Antibody Fv design against a gammaproteobacterial UmuC domain-containing protein

Target sequence: MNAFFCSIEQMDHPEWQGKPVGVTNGATGTCIITCSYEARAWGVCTGMRVNRAREICPGFTQIASRPERYAEVSANIMDALLAITPDLEVFSVDEAFLARIIHKKGRTSFNQLI

Starting heavy and light variable domains: VH: EVQLVQSGRGLVRPGGSLRLSCAASGFTFSKYAMSWVRQGPGMGLEWVSTISDNSYFIYYVDSVKGRFTISRDNSKDTLFLHMTSLRAEDTAVYYCAKLSEFFFFQYYIDSWGQGTLVTVSS VL: DIVMTQSPSTLSASVGDRVTITCRASQSIHSYLAWYQQKPGKAPKLLMYKASNLHTGVPSRFSGSGSGTEFTLTISSLQTDDFATYYCQKMLGYTLTFGPGTKVEIK

The site centers on a helix of the target running from Pro67 to Leu82, with Phe5 and Ile33 toward one end and Val93, Glu95 and Leu98 alongside. The heavy CDR-H3 loop meets the helix, CDR-H2 lies near Ile33, and the light chain covers Ala71 and Ala75. Binder residues are labeled heavy or light and numbered sequentially along each chain; unlabeled residues belong to the target. All structures are models, and all binding effects are computed from them rather than measured.

The first variant changes heavy Phe103 to Tyr and heavy Gln106 to Asn, and predicted affinity falls sharply. Originally, heavy Phe103 rests against Met78, Val90 and Val93, and heavy Gln106 hydrogen-bonds to the Ala71 backbone. A hydroxyl may suit those greasy surroundings poorly, and the shorter amide may not reach, but no reliable model emerges to check this.

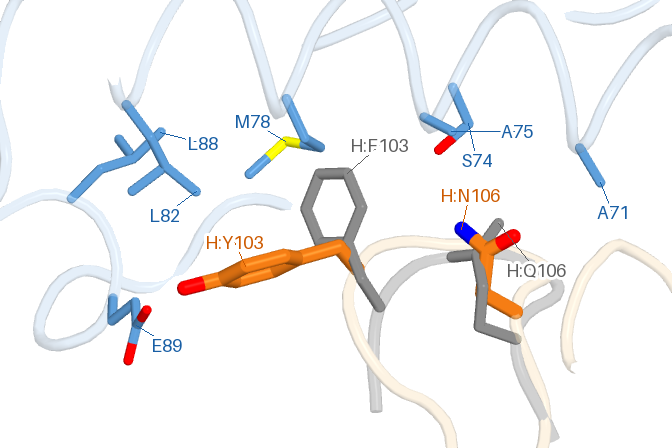
Heavy Phe103 to Tyr and Gln106 to Asn near target Ala71, Ser74 and Met78, with old side chains gray, new ones orange and target residues blue. Only one of the repeated predictions is pictured each time, with dashes for its possible hydrogen bonds; the description keeps to bonds found in a majority of the models.

Heavy Phe103 to Ile with heavy Phe104 to Trp is predicted to weaken binding. The tryptophan reaches Met78 and hydrogen-bonds to the Val90 and Val93 backbone, but the isoleucine gives up the old ring's contacts and touches Phe91 instead. The backbone hydrogen bond from heavy 104 to Ser74 also disappears.

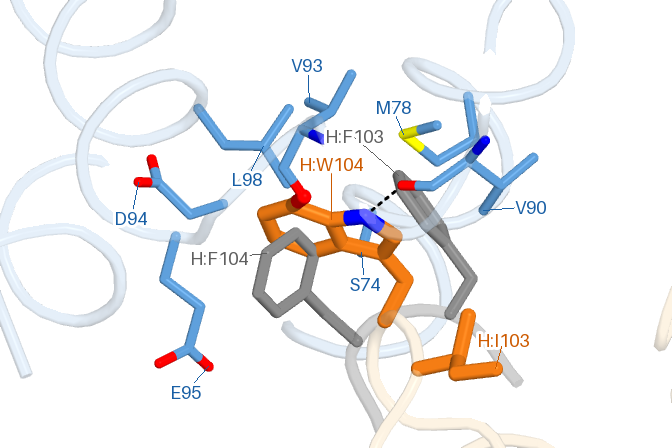
Heavy Phe104 to Trp and Phe103 to Ile, with target Ser74, Met78, Val90 and Val93.

Pairing heavy Phe57 to Tyr with heavy Phe103 to Ile is strongly disfavored by the calculation. The binder cannot be placed with confidence. Heavy Phe57 normally lies against Phe5 and Ile33, so both substitutions disturb hydrophobic contacts.

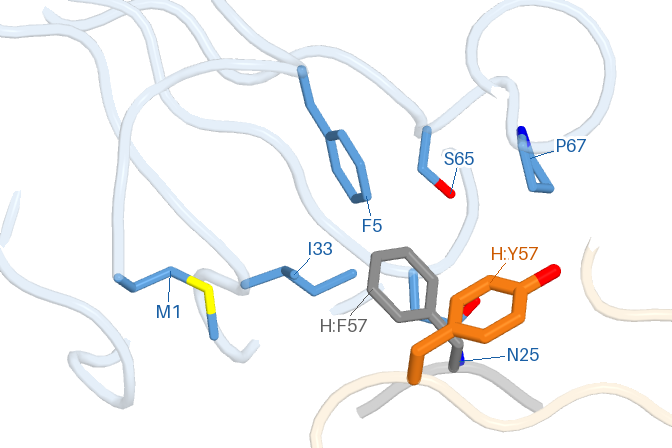
Heavy Phe57 to Tyr, with target Phe5, Ile33 and Ser65.

Heavy Phe57 to Tyr, heavy Phe104 to Leu and light Tyr32 to Phe are together expected to reduce affinity greatly. The original residues touch Phe5, Glu95 and Ala75 respectively. The chemical changes are modest, and without a dependable structure the loss is unexplained.

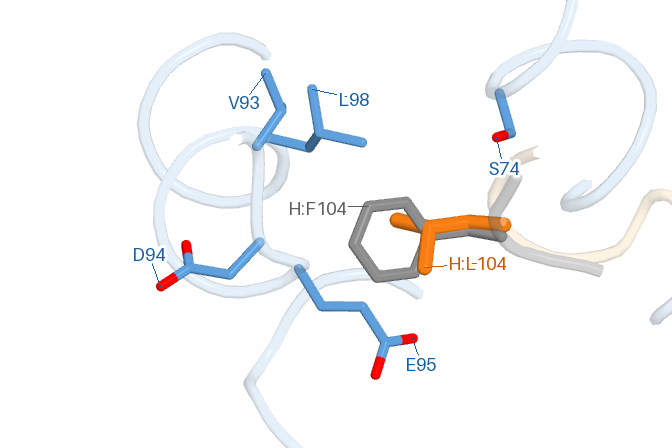
Heavy Phe104 to Leu, with target Val93, Asp94, Glu95 and Leu98.

With heavy Phe104 to Lys, light Tyr32 to Leu and light Gly93 to Met, predicted affinity rises. Where a neutral ring lay beside Asp94 and Glu95, the lysine forms a salt bridge with Glu95, touches Phe4 and keeps the backbone bond to Ser74. The methionine adds contact with Pro67, Glu68 and Ala71, while the leucine only grazes Ala75. Charge pairing and added surface may both contribute. This becomes the working design.

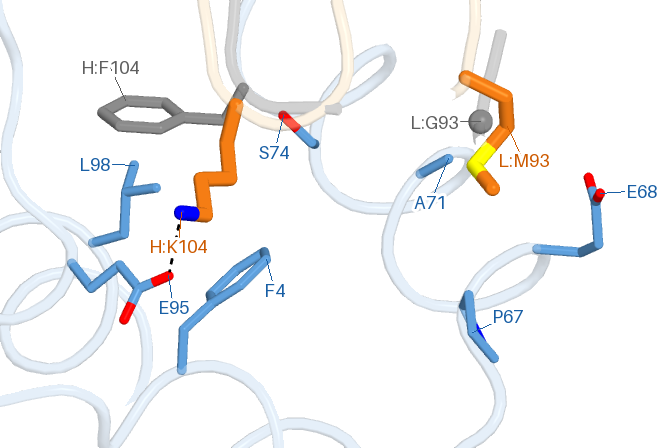
Heavy Phe104 to Lys and light Gly93 to Met, with target Phe4, Pro67, Ala71 and Glu95.

A variant combining heavy Phe57 to Ser, light His30 to Leu and light Tyr49 to Thr is predicted to impair binding severely. Its placement is uncertain. Serine lacks the bulk to cover Phe5, Ile33 and Pro67, and leucine cannot reproduce the histidine's hydrogen bond to Asp79. Light Tyr49, in the framework, has no lasting target contact to lose.

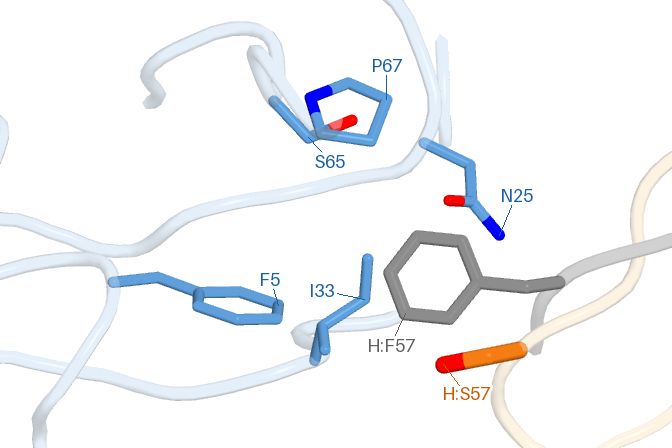
Heavy Phe57 to Ser, with target Phe5, Ile33 and Pro67.

Changing heavy Phe102 to Ser, heavy Phe103 to Tyr and light His30 to Tyr makes predicted affinity fall steeply. No trustworthy complex results. In the working design both phenylalanines meet Met78, and heavy Phe103 also reaches Ile77, Val93 and Leu98, so more polar replacements plausibly fit badly. The bond to Asp79 is also put at risk.

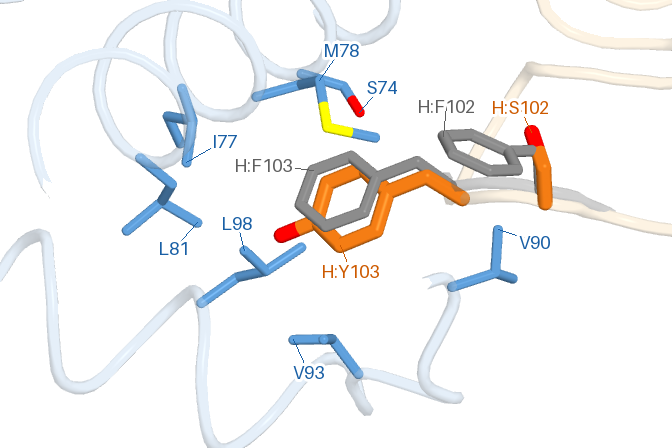
Heavy Phe103 to Tyr and Phe102 to Ser, laid onto the earlier design's pose, with target Ile77, Met78, Val90 and Leu98.

Heavy Gln106 to Arg with light Asn53 to Ile is heavily disfavored by the calculation. The glutamine now only brushes Ser74, Ala75 and Met78, and the asparagine makes no consistent contact. Arginine may be too long and charged for this uncharged patch, though the modeled complex is too uncertain to tell.

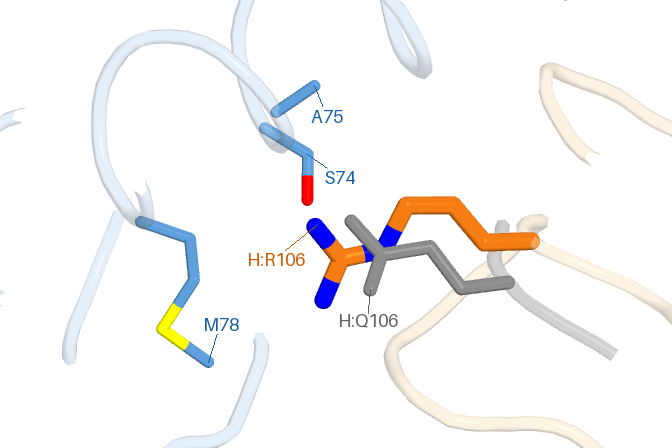
Heavy Gln106 to Arg, with target Ser74, Ala75 and Met78.

Heavy Phe105 to Met with heavy Gln106 to Leu is predicted to strengthen binding. The methionine keeps the ring's contacts with Phe5, Tyr70 and Ala71 and adds Pro67, perhaps because a flexible chain follows the surface better. The leucine makes only light contact, but is a nonpolar neighbor for Ala71, Ala75 and Met78. Both substitutions enter the working design.

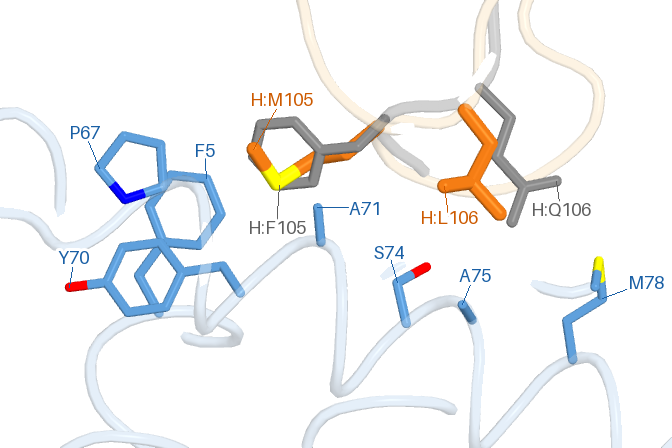
Heavy Phe105 to Met and Gln106 to Leu, with target Phe5, Pro67, Tyr70 and Ala75.

With heavy Phe57 to Leu, light Leu92 to Trp and light Met93 to Val, predicted affinity falls. The new leucine and valine touch the same residues as their predecessors, and the tryptophan adds Glu72, Ala75 and a hydrogen bond to Glu68. Light His30 loses a hydrogen bond to Glu72, but the contacts do not clearly explain the decline.

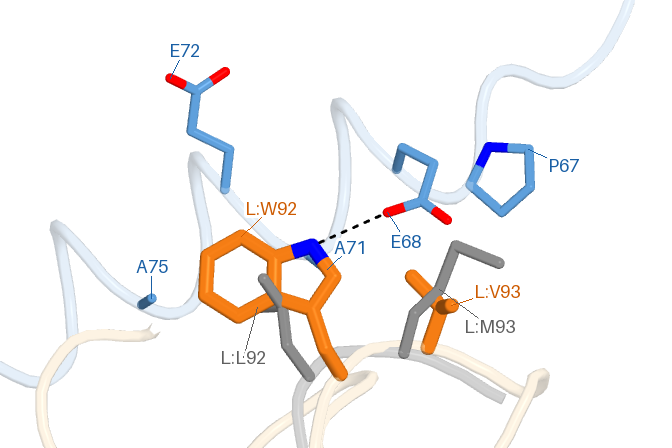
Light Leu92 to Trp and Met93 to Val, with target Glu68, Ala71, Glu72 and Ala75.

Heavy Met105 to Phe with light Thr95 to Pro is expected to reduce affinity markedly. The ring touches Phe4 and Phe5 but loses Pro67, Tyr70 and Ala71 on the helix. The proline, replacing a residue with no regular contact, just skims Glu68.

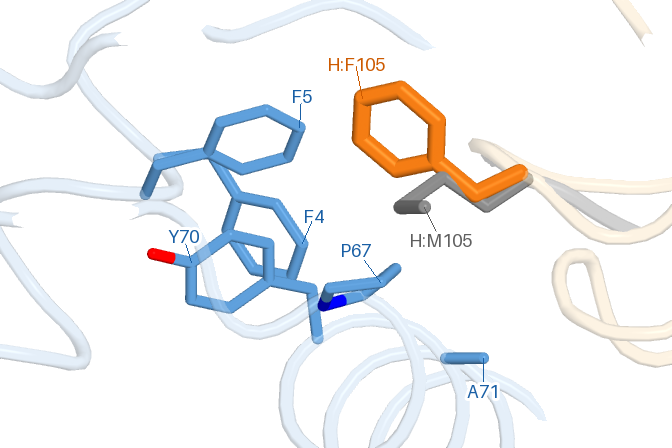
Heavy Met105 to Phe, with target Phe4, Phe5, Pro67, Tyr70 and Ala71.

Heavy Met105 to Phe, heavy Leu106 to Gly and light Leu32 to Phe are predicted to weaken binding greatly. This time the heavy-chain ring keeps Tyr70 and Ala71 but again misses Pro67. Glycine gives up the leucine's slight contact with the helix and may loosen the loop. The light-chain ring gains Ala75, apparently too little to compensate.

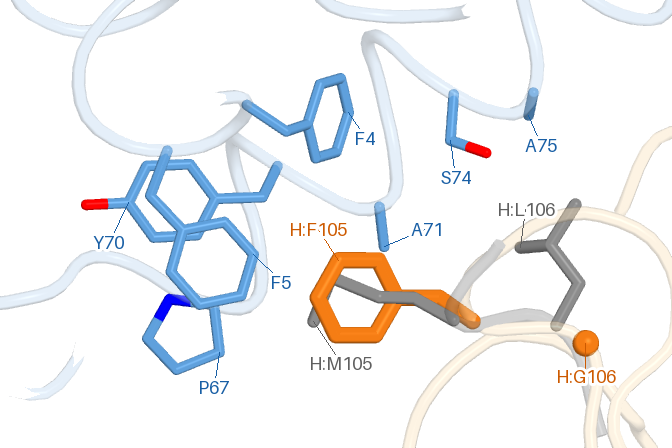
Heavy Met105 to Phe and Leu106 to Gly, with target Phe5, Pro67, Ala71 and Ala75.

Light Tyr94 to Gly with light Thr95 to Pro is predicted to improve binding. Neither old residue holds the target, and of the new ones only the glycine grazes it, at Pro67 and Glu68. The benefit may come from reshaping CDR-L3: elsewhere, heavy Ile58 gains a backbone hydrogen bond to Asn25 and heavy Phe57 regains Pro67. Proline is thus tolerated in this setting, and the pair joins the working design.

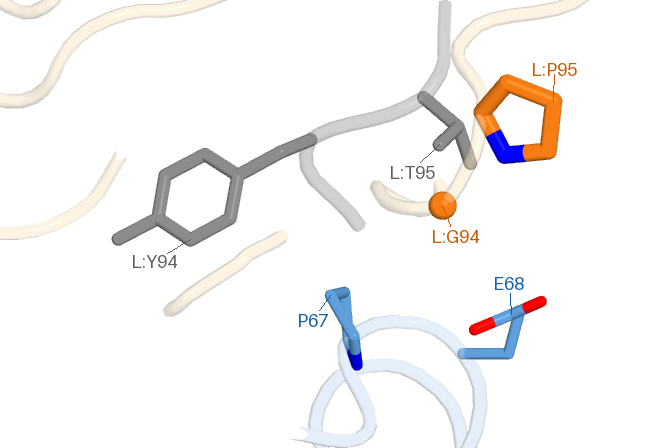
Light Tyr94 to Gly and Thr95 to Pro, with the old binder laid onto the new pose, near target Pro67 and Glu68.

For heavy Ile58 to Leu, heavy Phe103 to Trp and heavy Leu106 to Tyr, predicted affinity falls a long way. The new leucine preserves the bond to Asn25. The tryptophan hydrogen-bonds to Ser74 but loses Ile77 and Leu88, and the tyrosine loses Ala71. The larger rings may crowd the helix, as heavy Phe102 and light His30 also shed contacts there.

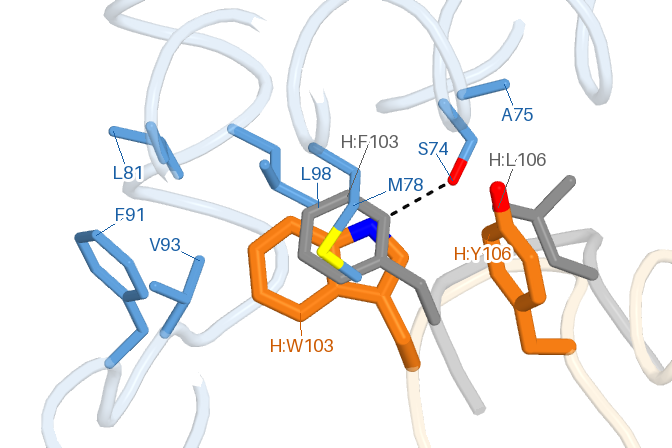
Heavy Phe103 to Trp and Leu106 to Tyr, with target Ser74, Ala75, Met78 and Leu81.

Heavy Tyr56 to Ser with light Met93 to Lys is predicted to impair binding substantially. The tyrosine covers Cys31, Thr46 and Gly47, whereas serine touches only Ile33, and the backbone bonds from heavy 56 and 58 to Asn25 vanish. The lysine comes near Glu68 without forming a salt bridge.

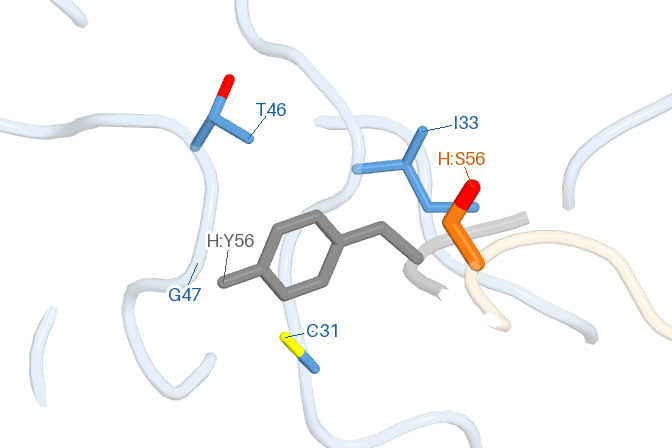
Heavy Tyr56 to Ser, with target Cys31, Ile33, Thr46 and Gly47.

The best design overall carries heavy Lys104, Met105 and Leu106 with light Leu32, Met93, Gly94 and Pro95. It has a confidently modeled interface and far higher predicted affinity than the start.

Final sequences: VH: EVQLVQSGRGLVRPGGSLRLSCAASGFTFSKYAMSWVRQGPGMGLEWVSTISDNSYFIYYVDSVKGRFTISRDNSKDTLFLHMTSLRAEDTAVYYCAKLSEFFKMLYYIDSWGQGTLVTVSS VL: DIVMTQSPSTLSASVGDRVTITCRASQSIHSLLAWYQQKPGKAPKLLMYKASNLHTGVPSRFSGSGSGTEFTLTISSLQTDDFATYYCQKMLMGPLTFGPGTKVEIK

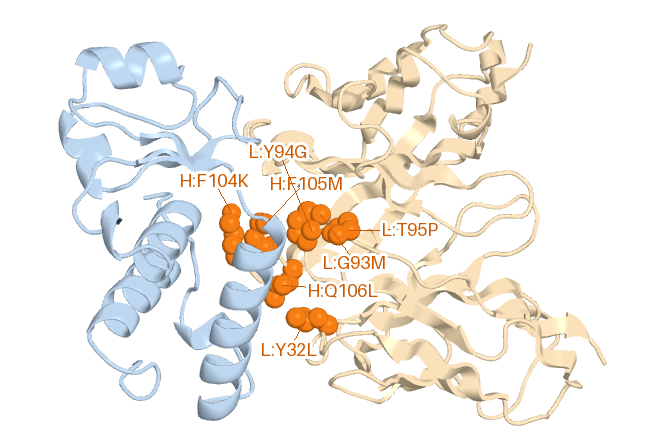
The whole final complex, with the target pale blue, the binder pale orange and side chains that differ from the start as orange spheres.

Since substitutions always come in groups, individual preferences are inferences. The predictions favor phenylalanine at heavy 103, among Ile77, Met78, Leu81, Val93 and Leu98, and a lysine at heavy 104 to pair with Glu95. They favor methionine at heavy 105, spanning Phe5 and Pro67, and leucine at heavy 106 over the helix's alanines. Around this core, they support keeping heavy Tyr56 on the Thr46 loop, heavy Phe57 on Phe5 and Ile33, and light His30 as a polar partner for Glu72 and Asp79. In the light chain, leucine at 32 and methionine at 93, followed by glycine and proline, are also favored. The changes to avoid, by these calculations, are a polar, smaller or larger replacement for heavy Phe103, a bulky or charged side chain at heavy 106, and removal of the CDR-H2 rings at heavy 56 and 57.